The target is sulfur carrier protein ThiS from a Nitrospinota bacterium.

Target sequence: MKIMVNGEKKMIADGATIKKMLGEIFKSETGHMAVAVNLNFVPRSEYEAFALKEGDDVEVVSPQAGG

Starting antibody Fv, numbered sequentially along each chain: VH: QVQLQESGPGLVKPSETLSLTCTVSGGSVLGIGYILGWIRQPPGKGLEWIGSIFPTLTTHYNPSLKSRVTISVDTSKNQFSLKMNSMTAADTAVYYCARRDYDDDYSGGRLQGPYFDYWGQGTLVTVSS VL: QSALTQPPSVSGAPGQRVAISCTGSSANIGDDQEVHWYQQLPRTAPKLLIYGNSNRPSGVPDRFSGSQSGTSASLVITGLQPEDEADYFCQSYDDSLKALVFGTGTKVTVL

Every structure here is predicted, and every binding outcome is computed from those structures, not measured.

Round 1 makes the replacement Y93->E in light-chain CDR-L3, and the predicted verdict is destabilizing for binding. The tyrosine rests against target N38 and L39. Glutamate keeps the L39 contact and hydrogen-bonds to target N40, but light-chain Q33 loses its own bond to N40, and heavy-chain H60 loses its bond to target D57. A negative charge may disturb this polar network, which already includes acidic target residues. The starting design remains the parent sequence.

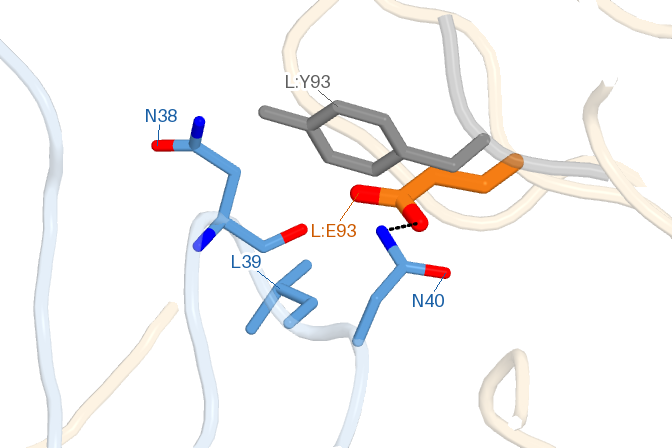
Light-chain Y93->E, with the old side chain in gray, the new one in orange, and target N38, L39 and N40 in blue. Each close-up shows one of several predicted models, with close polar atoms joined by dashes; the text counts only contacts that most of the models share.

In round 2, heavy-chain G113->A in CDR-H3 is expected to lower affinity for the target. Both residues only graze target N40, so the contacts do not explain the loss. The loop may need a backbone shape that glycine adopts more easily. The replacement is dropped.

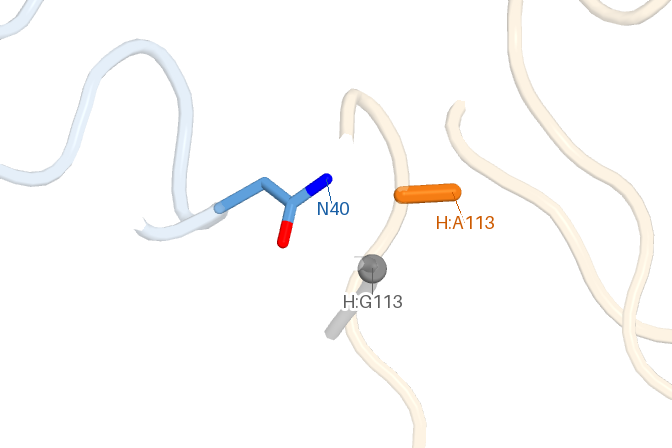
Heavy-chain G113->A beside target N40.

Round 3 tries heavy-chain D105->S in CDR-H3, and its computed effect on binding is about null. Aspartate forms a salt bridge with target R44, whereas serine has no lasting contact. The bridge may be dispensable because heavy-chain D104 also pairs with that arginine. The parent sequence keeps D105.

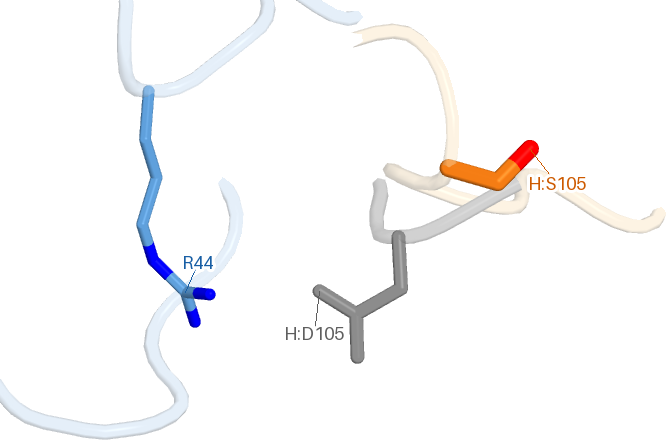
Heavy-chain D105->S beside target R44.

In round 4, predicted affinity following heavy-chain G109->P turns out essentially unchanged. This CDR-H3 glycine only brushes target P43, S45 and E46, and proline makes no consistent contact, so there seems to be little to lose here. The glycine stays.

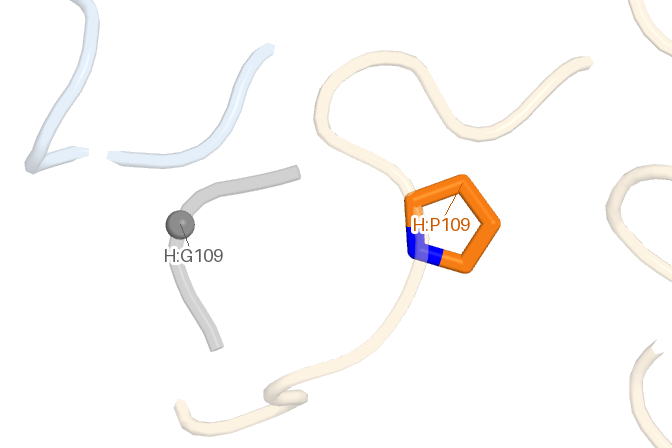
Heavy-chain G109->P, with the old binder laid onto the new pose and no target residue close enough to draw.

With heavy-chain T58->Y introduced in round 5, modelled affinity falls. In CDR-H2, the threonine hydrogen-bonds to the backbone of target N6 and lies against N6 and E59. Tyrosine touches target N6 and G7 but gives up the hydrogen bond and the E59 contact, while heavy-chain T56 loses contact with N6. The ring is probably too bulky for this polar spot, and it is not kept.

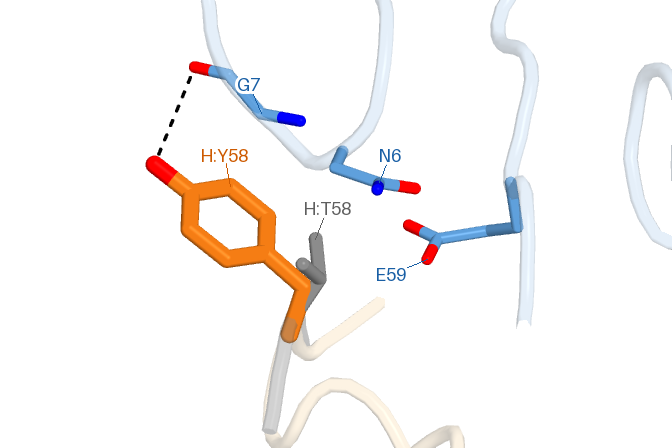
Heavy-chain T58->Y with target N6, G7 and E59.

Round 6 makes heavy-chain P55->Y in CDR-H2, and the predicted verdict is strongly destabilizing. Proline sits against target V61. The variant cannot be placed reliably on the target, so its contacts are unknown. Crowding by the larger ring or loss of proline's backbone constraint could be responsible. The parent sequence stands.

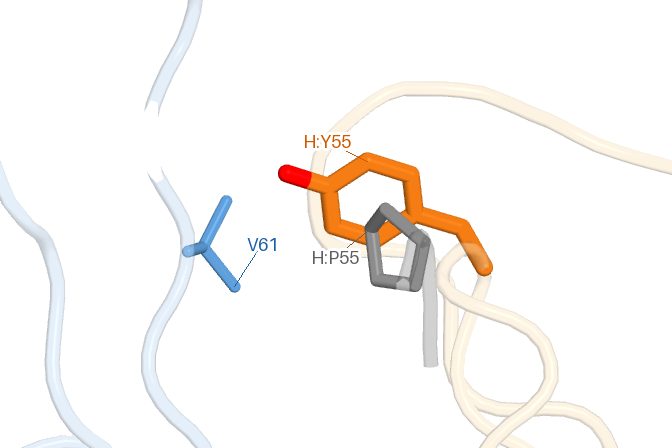
Heavy-chain P55->Y beside target V61.

In round 7, heavy-chain P114->S in CDR-H3 is expected to lower affinity sharply. The proline ring fits against target L39 and N40, while the serine variant yields no trustworthy bound structure. A flexible, polar residue plausibly sacrifices both a nonpolar contact and the shape of the loop. Proline is retained.

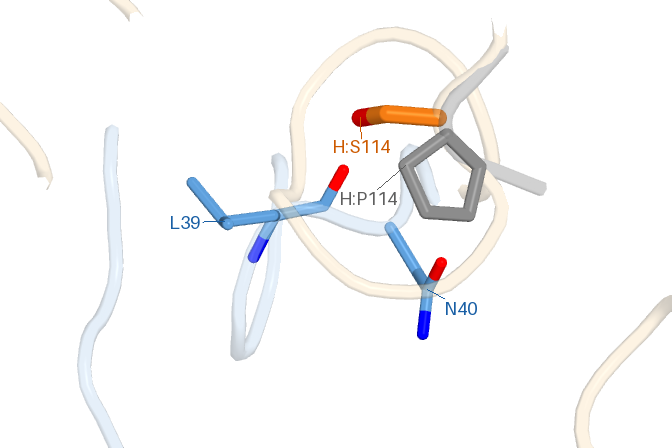
Heavy-chain P114->S near target L39 and N40, with the variant laid onto the earlier design's pose.

Round 8 tries heavy-chain I35->R in CDR-H1, and its computed effect on binding is highly unfavorable. Isoleucine meets the ring of target F41, but with arginine the binding mode becomes uncertain. A long, charged side chain is likely a poor match for this hydrophobic patch. The replacement is discarded.

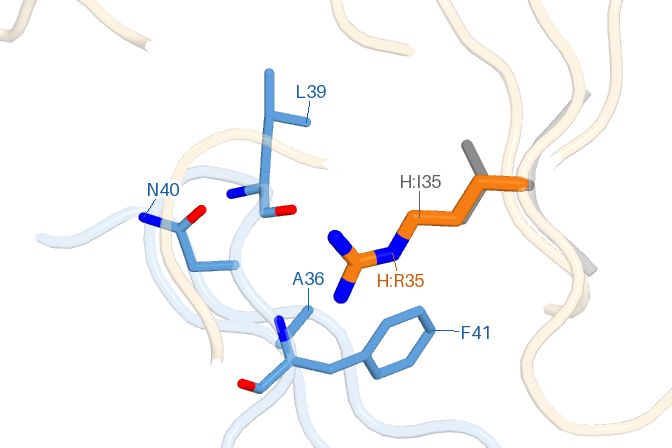
Heavy-chain I35->R near target A36, L39, N40 and F41, with the variant laid onto the earlier design's pose.

In round 9, predicted affinity following heavy-chain I32->Q turns out higher. This CDR-H1 isoleucine lies against target A34, V61, S62 and P63. Glutamine preserves those contacts and adds hydrogen bonds to the backbone of target H32 and V61. Its methylene groups appear to do the packing while its amide satisfies backbone groups that isoleucine cannot. Q32 enters the parent sequence.

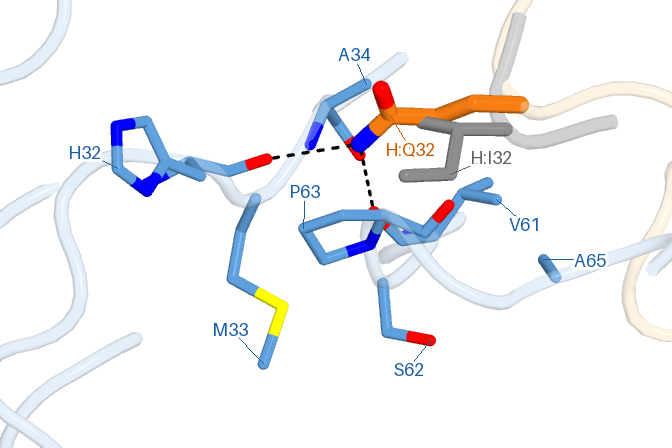
Heavy-chain I32->Q among target H32, A34, V61, S62 and P63.

With light-chain D95->T introduced in round 10, modelled affinity holds about steady. The CDR-L3 aspartate only skims target N38 in this parent sequence, and threonine finds no stable partner, which suggests a peripheral position. D95 stays.

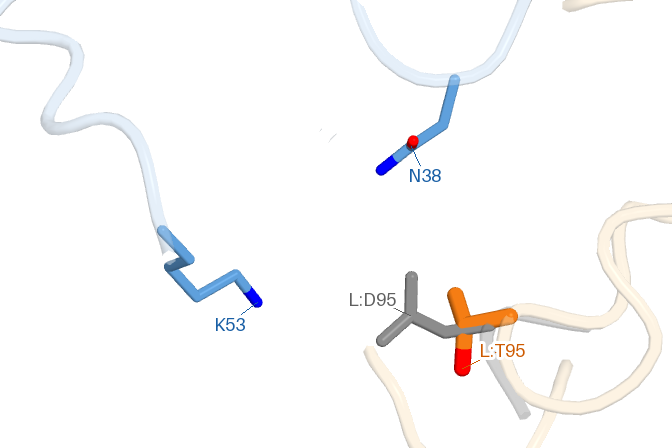
Light-chain D95->T with target N38 and K53.

Round 11 makes heavy-chain L111->A in CDR-H3, and the predicted verdict is stabilizing for binding. Leucine presses against target V42, whereas alanine has only glancing contact with target N40, F41, P43 and E46. No new interaction accounts for the gain, though a smaller side chain may let the loop settle with less strain. A111 is carried forward alongside Q32.

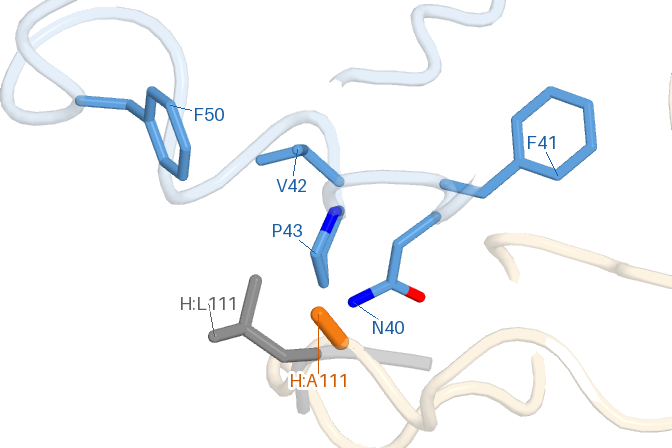
Heavy-chain L111->A with target N40, F41, V42 and P43.

In round 12, heavy-chain T58->N is expected to leave affinity roughly intact. In the current parent sequence, threonine touches target N6 and E59 and hydrogen-bonds to E59. Asparagine loses N6 but keeps both interactions with E59. Set beside the tyrosine result, this suggests that a compact polar residue able to reach E59 is enough. T58 stays.

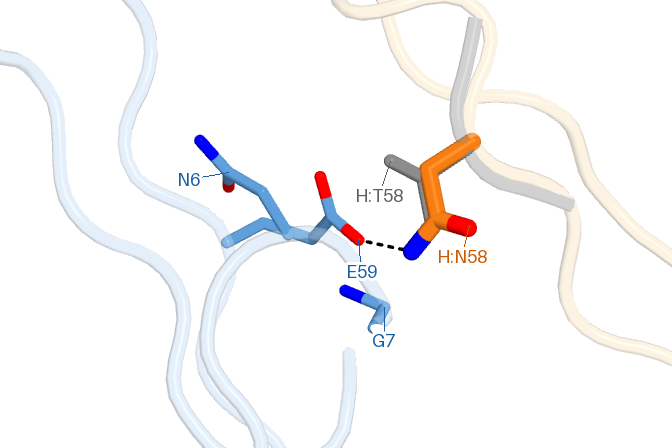
Heavy-chain T58->N with target N6, G7 and E59.

Round 13 tries heavy-chain H60->Y in CDR-H2, and its computed effect on binding is favorable. Histidine contacts target L39 and E59 and hydrogen-bonds to target D57 and E59. Tyrosine keeps the interactions with L39 and E59 and trades the D57 bond for packing against that residue, while light-chain L100 loses touch with L39. The larger ring may cover this surface better while still serving the glutamate. Y60 joins the parent sequence.

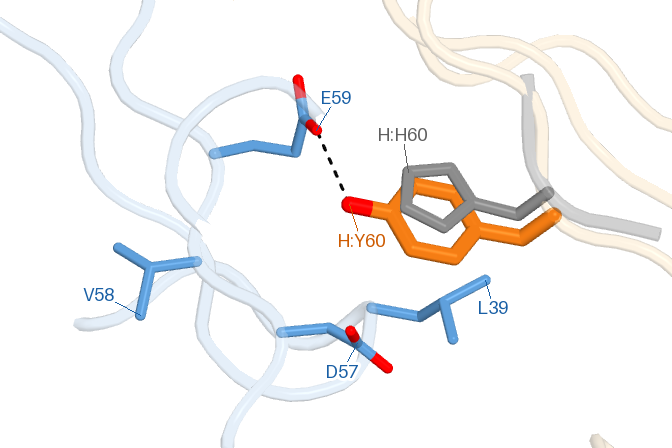
Heavy-chain H60->Y with target L39, D57, V58 and E59.

In round 14, predicted affinity following light-chain Y93->T turns out about the same. Threonine keeps the contact with target L39 and loses target N38. Nearby changes may balance out: heavy-chain Q112 and light-chain Q33 gain hydrogen bonds to target F41 and N40 respectively, while heavy-chain T58 and P114 let go of target N6 and N40. Since glutamate also loses N38, its penalty in round 1 more likely reflects charge than the missing ring. Y93 is retained.

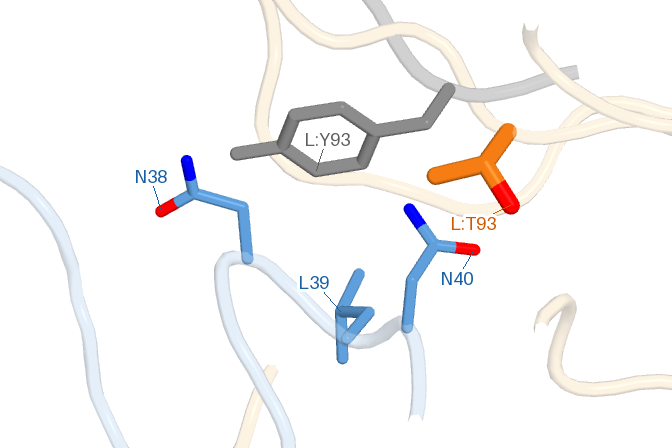
Light-chain Y93->T with target N38, L39 and N40.

With heavy-chain Y102->V introduced in round 15, modelled affinity falls steeply. Both CDR-H3 residues contact target F41, but in the variant heavy-chain D104 loses its hydrogen bond to the backbone of target R44. New contacts from heavy-chain Y106 to target P43 and from light-chain L100 to target L39 do not compensate. The aromatic ring may cover F41 more fully and help position the loop, although the contacts only partly explain so large a drop. Tyrosine stays.

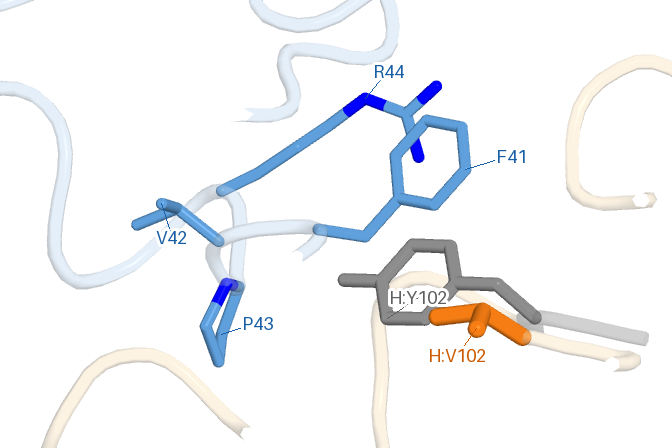
Heavy-chain Y102->V with target F41, V42, P43 and R44.

Round 16 makes heavy-chain R110->Y in CDR-H3, and the predicted verdict is roughly neutral. Arginine scarcely reaches target P43, and tyrosine only brushes target P43 and E46, so neither seems to contribute much. The replacement is not adopted.

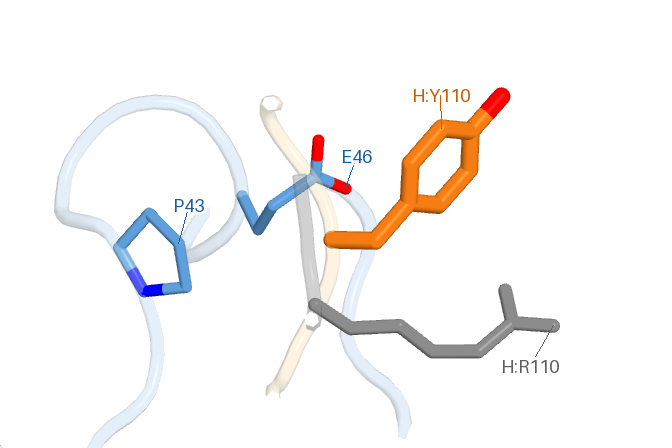
Heavy-chain R110->Y with target P43 and E46.

The best design overall carries heavy-chain I32->Q, L111->A and H60->Y. It is predicted to bind far better than the starting design, and its interface is modelled with confidence.

Final sequence: VH: QVQLQESGPGLVKPSETLSLTCTVSGGSVLGQGYILGWIRQPPGKGLEWIGSIFPTLTTYYNPSLKSRVTISVDTSKNQFSLKMNSMTAADTAVYYCARRDYDDDYSGGRAQGPYFDYWGQGTLVTVSS VL: QSALTQPPSVSGAPGQRVAISCTGSSANIGDDQEVHWYQQLPRTAPKLLIYGNSNRPSGVPDRFSGSQSGTSASLVITGLQPEDEADYFCQSYDDSLKALVFGTGTKVTVL

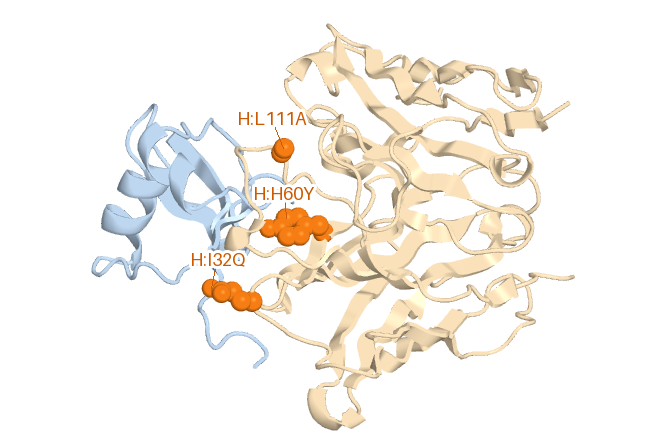
The whole final complex, with the target in pale blue, the binder in pale orange and the side chains that differ from the start as orange spheres.

The predictions favor a binder that covers target L39, F41 and V61 with well-fitted nonpolar and aromatic side chains. Heavy-chain I35 and Y102 meet F41, P114 meets L39, and P55 meets V61, and the one replacement tried at each carries a large predicted cost. Heavy-chain W49 and F54 also line this surface, and D104 pairs with target R44, but these positions are untested.

Around that core, the predictions favor side chains that both pack and hydrogen-bond. On the heavy chain, that means glutamine at 32 for the backbone of target H32 and V61, tyrosine at 60 over target D57 and E59, and a compact polar residue at 58 for E59. In CDR-H3, they prefer alanine to leucine at 111 and glycine to alanine at 113. Heavy-chain 105, 109 and 110 and light-chain 95 tolerate the replacements tried without gaining from them.

The choices to avoid, by these predictions, are arginine at heavy-chain 35, glutamate at light-chain 93, bulky rings at heavy-chain 55 or 58, and loss of the heavy-chain P114 or Y102 ring.